Client: The target is dephospho-CoA kinase from Elusimicrobiota: MIIGLTGGIAAGKSESAKYFESLGACAIDADVIAHELTAKGMPALDELSKSFGGSILLSSGDLNRKKLADIIFSDEKAKLRIEKIIHSHIISRINEIISQNIMRSNIVIDAPLLFEVGLDRICDKSAVVRVSYNIQVERLVLRDKLNADQAKRRISSQMPMEKKVELADFVIDNSGSKENLKKRVKDLYKLLTSEVKII

The starting nanobody is: QVQLQESGGGLVQAGGSLRLSCAASGFDVSDNTMGWYRQAPGKEREFVAAITYNGFTVYADSVKGRFTISRDNAKNTVYLQMNSLKPEDTAVYYCAAFTQRGYEVTNYWGQGTQVTVSS

The two are predicted to dock like this:
């Protein structure tokens, strides 16, 4: 089974992924993959540099991540090209990890943009880690040393939590303790694995 | 109670095609991840292809573009269409089902079907 895991900013998605791993799932971190695939010497960086020229590279040959972010922010056509290149390489890498593990364990695809980039299409089930808006603000203020207005702007820059909840098959509430989150992940994993009928 | 039965193996010339079938009983193929493995003499069993609950397919690099995994839920059967066969594809082919109940992993295997590709 392939489980898509997503969540809003500061909702506890990464902690939930660790609890799934502790239950025997193979977690695939889409952000780690994206970072690795755009490292010096990797095929995604080569394709990006062919498409945009050497201007996106530092003198070391590493990706100038700040410049890439500036291009994404300011040029919609360039943003779409960059996203298409990176996404194709992410999907290829995820498929390699799936082929190695799909007959040995359940797989959790941990992706903040699960629905936005269409990674949910390769998943059998999806879950969203949710907290209340006020808890998101509180956690961002404390974690990132933001004021409340800065935290609210960061939350609003993403797909609304309610839309992720609507799209997902399951909701994992993380408005409580870490112990409560662990229990909810365990209960969901047990539900998903018990629905397999052997007659 | 759970059984997987492969069929459609045989002798074929290089460049030829075969279609393997895996009939399942005791569970629904639509509710499980189904796969194909192969084992050549003196080698370890290797992954060939899998199909997930939602019909997502994944292939080993050695067979990508030549082999197609599919299923027929009404017949409770999984298929492996093998095109452009090579002598290196000679192996016993096994159908498999991955199951997990709680923390227990159980894989079901068929008996295998021989595929021989002559040059």
């Amino acid at each position: 089974m392939i489980i898509g895991l997503t969540g809003g900013i500061a909702a506890g998605k990464s902690e939930s992924a660790k609890y799934f791993e502790s239950l025997g799932a193979c977690a695939i971190d889409a952000d780690v993959i994206a970072h690795e695939l755009t490292a010096k010497g990797m095929p995604a960086l080569d394709e990006l540099s062919k498409s945009f020229g050497g201007s996106i590279l530092l003198s070391s040959g590493d990706l100038n991540r700040k410049k890439l972010a500036d291009i994404i922010f300011s040029d919609e056509k360039a943003k779409l090209r960059i996203e298409k290149i990176i996404h194709s390489h992410i999907i290829s890498r995820i498929n390699e990890i799936i082929s190695q593990n799909i007959m040995r364990s359940n797989i959790v695809i941990d992706a903040p943009l699960l629905f936005e980039v269409g990674l949910d299409r390769i998943c059998d089930k999806s879950a969203v880690v949710r907290v209340s808006y006020n808890i998101q603000v509180e956690r961002l203020v404390l974690r990132d040393k933001l004021n409340a207005d800065q935290a609210k702007r960061r939350i609003s820059s993403q797909m609304p939590m309610e839309k992720k909840v609507e799209l997902a098959d399951f909701v994992i509430d993380n408005s409580g303790s870490k112990e409560n989150l662990k229990k909810r992940v365990k209960d969901l994993y047990k539900l998903l694995t018990s629905e397999v009928k052997i007659i | 109670q759970v059984q997987l039965q492969e069929s459609g193996g045989g002798l074929v010339q290089a460049g030829g095609s075969l279609r393997l079938s895996c009939a399942a009983s005791g569970f629904d193929v639509s509710d499980n991840t189904m796969g194909w493995y192969r084992q050549a003499p003196g080698k370890e069993r290797e992954f060939v292809a899998a199909i997930t609950y939602n019909g997502f397919t994944v292939y080993a690099d050695s067979v990508k573009g030549r082999f197609t995994i599919s299923r027929d839920n009404a017949k409770n059967t999984v298929y492996l269409q093998m095109n452009s066969l090579k002598p290196e594809d000679t192996a016993v082919y096994y159908c498999a089902a991955f199951t997990q109940r709680g923390y227990e992993v159980t894989n079901y295997w068929g008996q295998g079907t021989q595929v021989t590709v002559s040059s």

Consultant: Every structure and binding change here is a computational prediction, not a measurement.

Client: Numbering each chain sequentially, and taking the starting nanobody as the reference, what does p.Thr52Val do?

Consultant: It is predicted to diminish binding sharply. In the reference, CDR2 residue Thr52 rests against the target's Ile2 and Ile102 and hydrogen-bonds to its Asp124. Valine is similar in size but lacks the hydroxyl, so that bond probably matters, though the variant cannot be placed reliably.

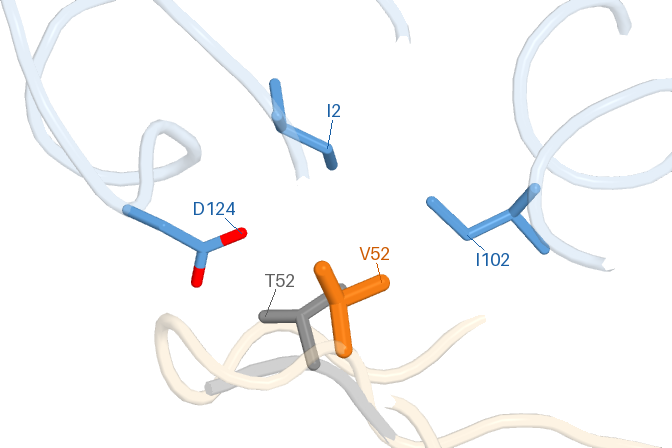
p.Thr52Val is overlaid on the reference pose, with the old side chain gray, the new one orange, and target Ile2, Ile102 and Asp124 blue. Each close-up shows one of several predicted models, with close polar atoms joined by dashes; a bond that most other predictions lack is treated as absent in the text.

Client: What about p.Asp31Glu, p.Asn54Ser and p.Gln100Asn together?

Consultant: This variant is expected to be a weaker binder. Binder position 31 stays peripheral, and Ser54 still bonds to target Asp124. In CDR3, the shorter Asn100 keeps the hydrogen bond to target Asn106 but loses the one to Tyr189. No single substitution can be blamed.

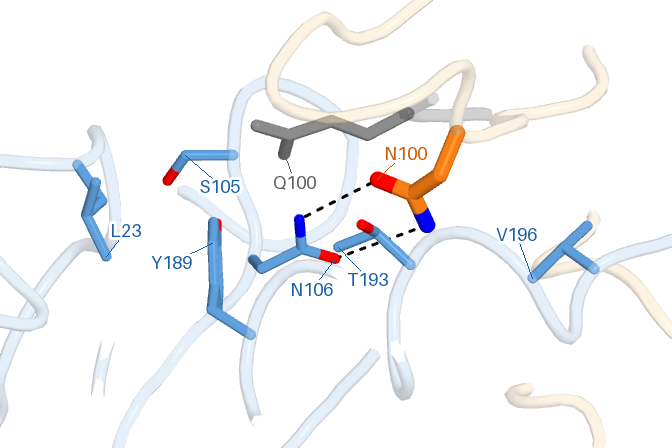
p.Gln100Asn is shown with target Asn106, Tyr189 and Thr193.

Client: And p.Thr33Met, in CDR1?

Consultant: A much weaker binder is expected. The binder's Thr33 lies against target Met103, and methionine yields no trustworthy pose. The longer chain may not fit.

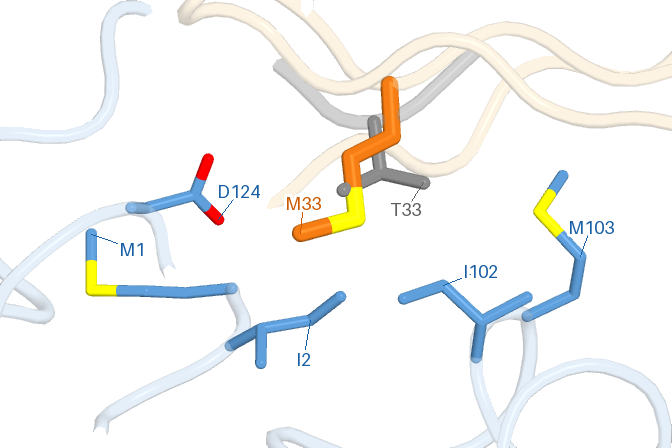
p.Thr33Met appears beside target Ile102 and Met103.

Client: How do p.Thr99Tyr, p.Gln100Asn and p.Tyr103Phe fare in CDR3?

Consultant: They are predicted to boost binding greatly, and this variant becomes the reference. Tyr99 reaches target Val196, where threonine has no stable partner. Phe103 keeps target Leu23 and adds the helical residues Lys186, Tyr189 and Lys190, whose ring and lysine stems plausibly suit a nonpolar ring. The binder's Ala50 and Phe98 also gain contacts, while its positions 100 and 102 lose hydrogen bonds to target Tyr189 and Thr193. The credit belongs to the set.

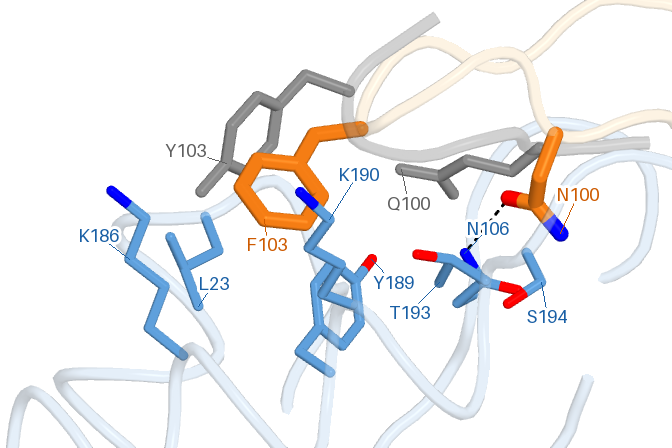
p.Tyr103Phe and p.Gln100Asn are shown with target Leu23, Asn106, Lys186, Tyr189 and Lys190.

Client: What happens with p.Asn32Arg?

Consultant: It is expected to be a stronger binder and takes over as the reference. In CDR1, Asn32 only touches target Val196, whereas the long, positive arginine forms a salt bridge with target Glu195. The binder's Asn100 also gains hydrogen bonds to that glutamate, so the two may secure this loop together.

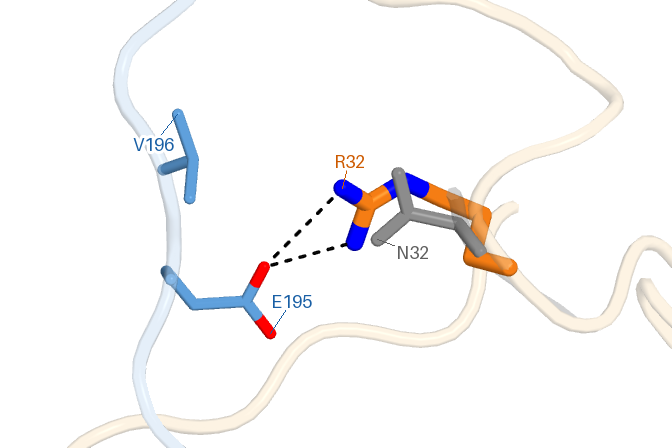
p.Asn32Arg is drawn with target Glu195 and Val196.

Client: What about p.Tyr99Phe?

Consultant: Predicted binding is essentially unchanged, so the reference stays. The binder's Tyr99 now leans on target Glu195, and phenylalanine merely grazes it. The hydroxyl appears dispensable.

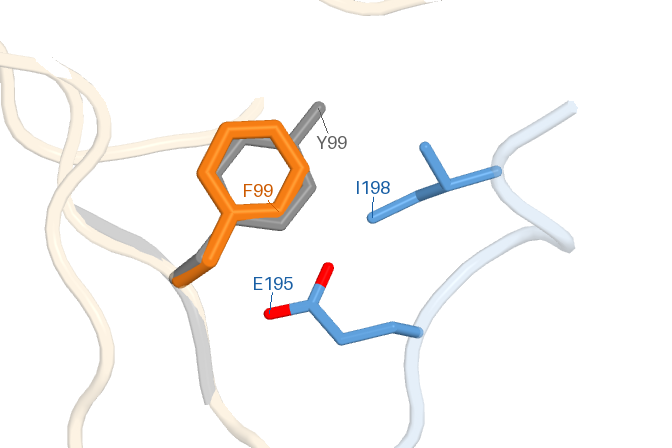
p.Tyr99Phe is shown near target Glu195 and Ile198.

Client: And p.Asp31Thr, p.Asn54Asp and p.Tyr99Phe combined?

Consultant: The combination is predicted to diminish binding severely, and no dependable pose emerges. In the reference, binder Asp31 has no lasting contact, while Asn54 hydrogen-bonds to target Asp124 and the backbone of Cys123. A negative charge beside Asp124 could be repelled, although that substitution is not isolated.

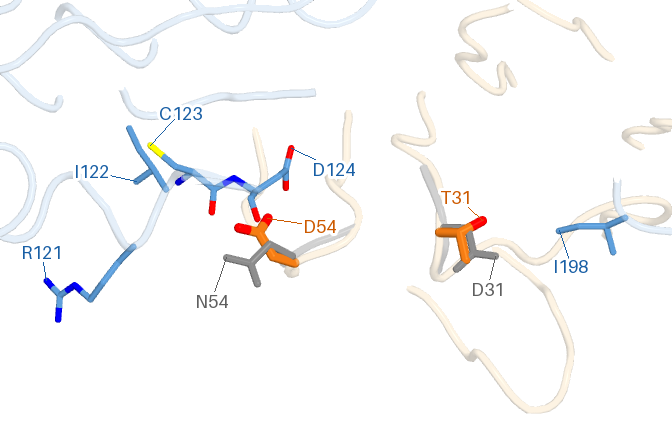
p.Asn54Asp and p.Asp31Thr are overlaid on the reference pose with target Cys123, Asp124 and Ile198.

Client: What does p.Phe103Gly do?

Consultant: It is expected to make a far weaker binder. Without the ring, contact with target Lys186, Tyr189 and Lys190 disappears, and Leu23 is hardly reached. The binder's Phe56 and Tyr99 lose contacts too, suggesting that this ring steadies the wider interface.

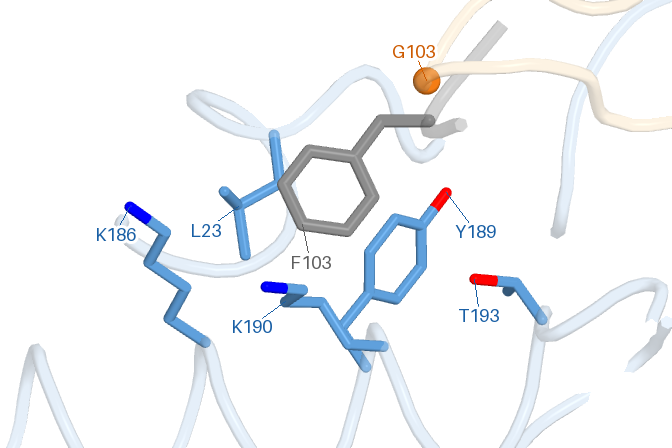
p.Phe103Gly is shown with target Leu23, Lys186, Tyr189 and Lys190.

Client: How about p.Thr33Tyr?

Consultant: Tyrosine is predicted to diminish binding greatly. The reference's Thr33 nestles against target Ile102 and Met103. The variant has no credible placement, so crowding by the ring is only an inference.

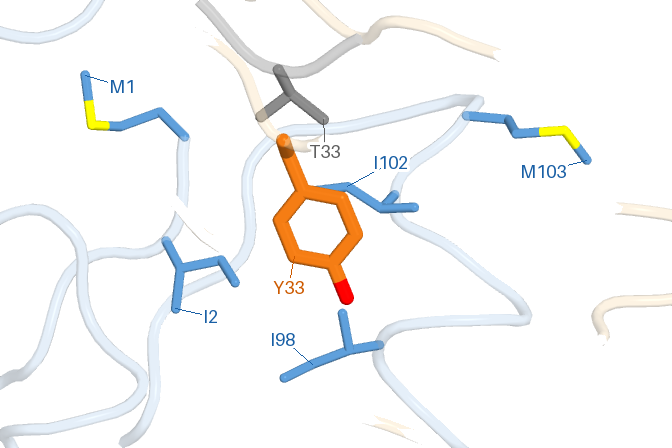
p.Thr33Tyr appears with target Met1, Ile102 and Met103.

Client: And p.Thr33Val?

Consultant: Binding is expected to hold steady, and the reference keeps threonine. Valine touches the same target residues, Ile102 and Met103. Unlike at binder position 52, the small branched shape seems to matter more than the hydroxyl.

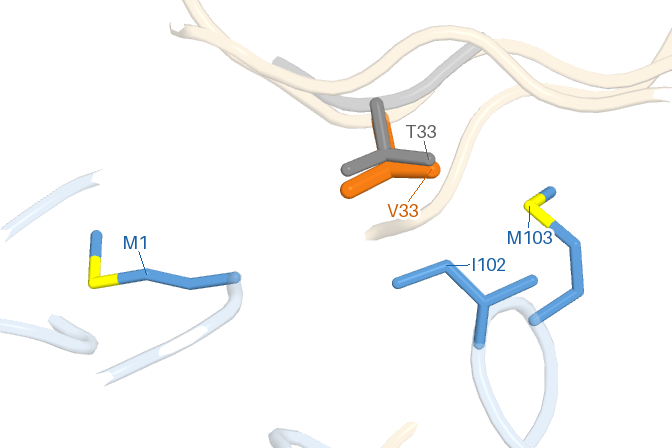
p.Thr33Val is drawn beside target Ile102 and Met103.

Client: What comes of p.Gly26Phe, p.Thr33Lys and p.Phe98Asn?

Consultant: This variant is expected to be a much weaker binder. Its Phe26 finds no consistent partner, and its Lys33 bonds to the target backbone at Ile102 and Ser105 but leaves Met103. The binder's Phe98 spans target Ile102, Met103, Ser105 and Asn106, whereas asparagine reaches only Met103. The new hydrogen bonds apparently cannot replace the lost packing.

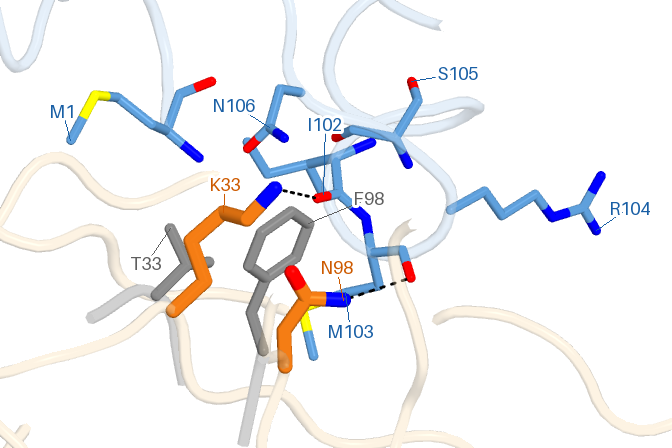
p.Phe98Asn and p.Thr33Lys are shown with target Ile102, Met103, Ser105 and Asn106.

Client: What about p.Thr33His, p.Asn54Arg and p.Phe56Met?

Consultant: Together they are predicted to diminish binding steeply. His33 trades target Met103 for Met1, and Arg54 loses the hydrogen bond to target Asp124. The binder's Phe56 covers target Ile2, Ile98 and Ile122, but methionine retains only Ile122. Any of these may contribute.

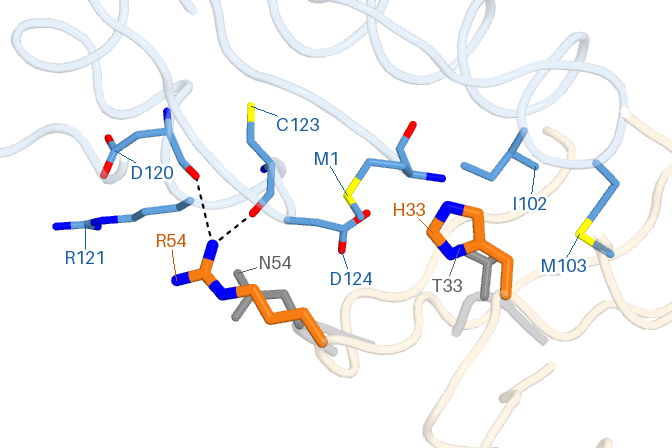
p.Thr33His and p.Asn54Arg appear with target Met1, Ile102, Cys123 and Asp124.

Client: And p.Phe56Lys alone?

Consultant: A far weaker binder is expected, with no reliable pose to inspect. This CDR2 ring normally sits among the target's isoleucines, a greasy patch that probably accommodates a charge poorly.

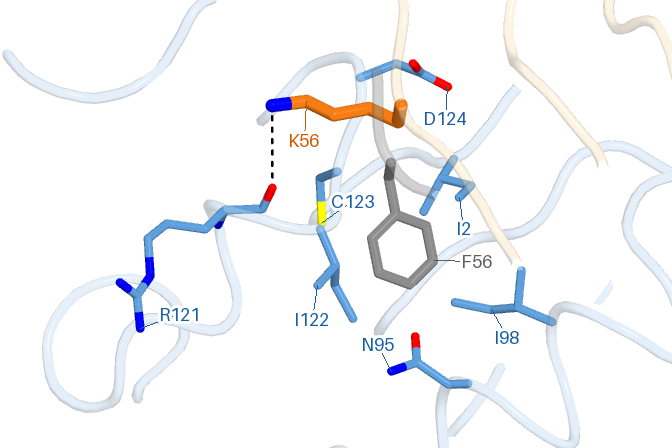
p.Phe56Lys is shown with target Ile2, Ile98 and Ile122.

Client: How does p.Tyr99Val compare?

Consultant: It is predicted to leave binding about level and is not carried forward. Valine still meets target Glu195 and also touches Ile198, so a ring seems unnecessary here.

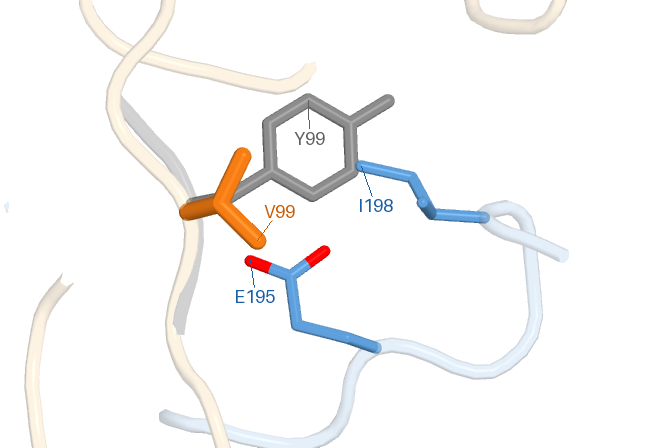
p.Tyr99Val is drawn with target Glu195 and Ile198.

Client: What of p.Tyr99Ser, p.Phe103Gly and p.Val105Ile?

Consultant: They are predicted to diminish binding heavily. Ser99 hydrogen-bonds to target Glu195, and Ile105 keeps valine's contacts with target Arg104 and Ser105. Gly103, however, has no steady partner, and the binder's Asn100 loses hydrogen bonds. Given its effect alone, the glycine could account for the drop.

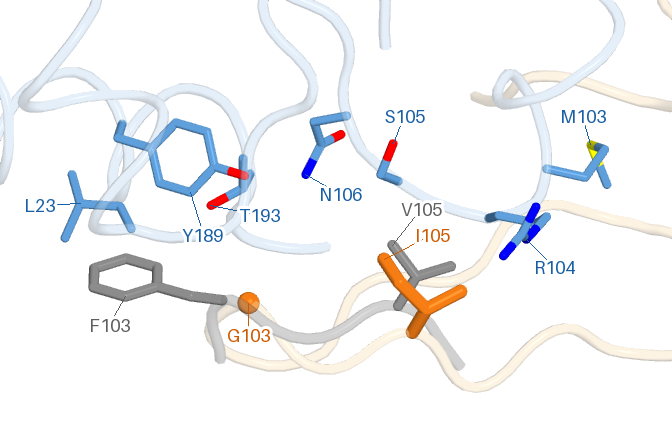
p.Val105Ile and p.Phe103Gly are shown with target Leu23, Arg104, Ser105 and Tyr189.

Client: And p.Asn100Lys, p.Phe103Glu and p.Val105Asp?

Consultant: That variant is expected to be a much weaker binder. Lys100 exchanges bonds to target Asn106 and Glu195 for one to the Arg104 backbone. Glu103 loses the ring's contacts, Asp105 only brushes target Arg104, and the binder's Arg32 loses its salt bridge. These charges seem to disrupt the fit of CDR3, though their effects cannot be separated.

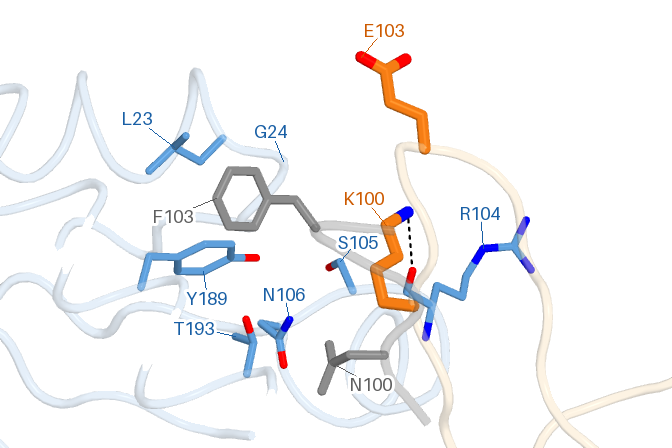
p.Asn100Lys and p.Phe103Glu appear with target Leu23, Arg104, Asn106 and Tyr189.

Client: What does p.Phe103His do?

Consultant: It is predicted to diminish binding sharply. Histidine keeps target Leu23 but loses Lys186, Tyr189 and Lys190, and the binder's Asn100 no longer bonds to target Asn106. A smaller, more polar ring seems insufficient.

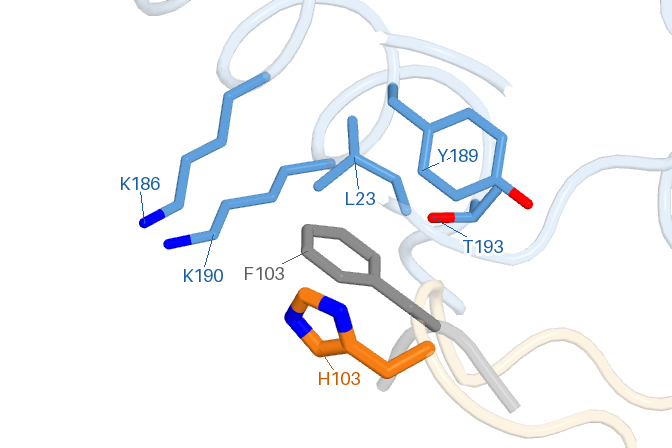
p.Phe103His is shown with target Leu23, Lys186, Tyr189 and Lys190.

Client: Which variant ranks best overall?

Consultant: The one carrying p.Asn32Arg, p.Thr99Tyr, p.Gln100Asn and p.Tyr103Phe. It is expected to be a far stronger binder than the start, and its interface is modelled with confidence.

Its sequence is: QVQLQESGGGLVQAGGSLRLSCAASGFDVSDRTMGWYRQAPGKEREFVAAITYNGFTVYADSVKGRFTISRDNAKNTVYLQMNSLKPEDTAVYYCAAFYNRGFEVTNYWGQGTQVTVSS

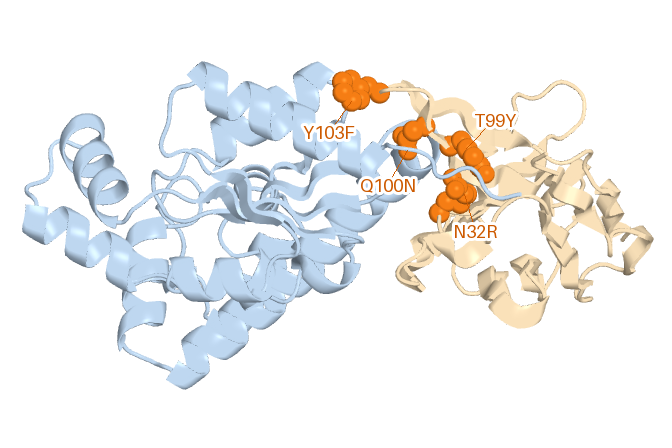
The whole complex shows the target in pale blue and the binder in pale orange, with side chains that differ from the start as orange spheres.

Client: What does this target want from a binder?

Consultant: The predictions favor nonpolar rings on the binder: Phe103 against target Leu23 and the helix around Tyr189, Phe56 on the isoleucine patch and, less certainly, Phe98 beside target Met103. They favor a small branched residue at binder position 33, Thr52 and probably Asn54 as hydrogen-bond partners for target Asp124, and Arg32, supported by Asn100, at target Glu195. Binder position 99 accepts tyrosine, phenylalanine or valine.

They argue against bulk at binder position 33, removing the hydroxyl at 52, lysine at 56, and a small or polar residue at 103. Charges at 54, 100 and 105 also look risky, though that evidence comes only from combined substitutions.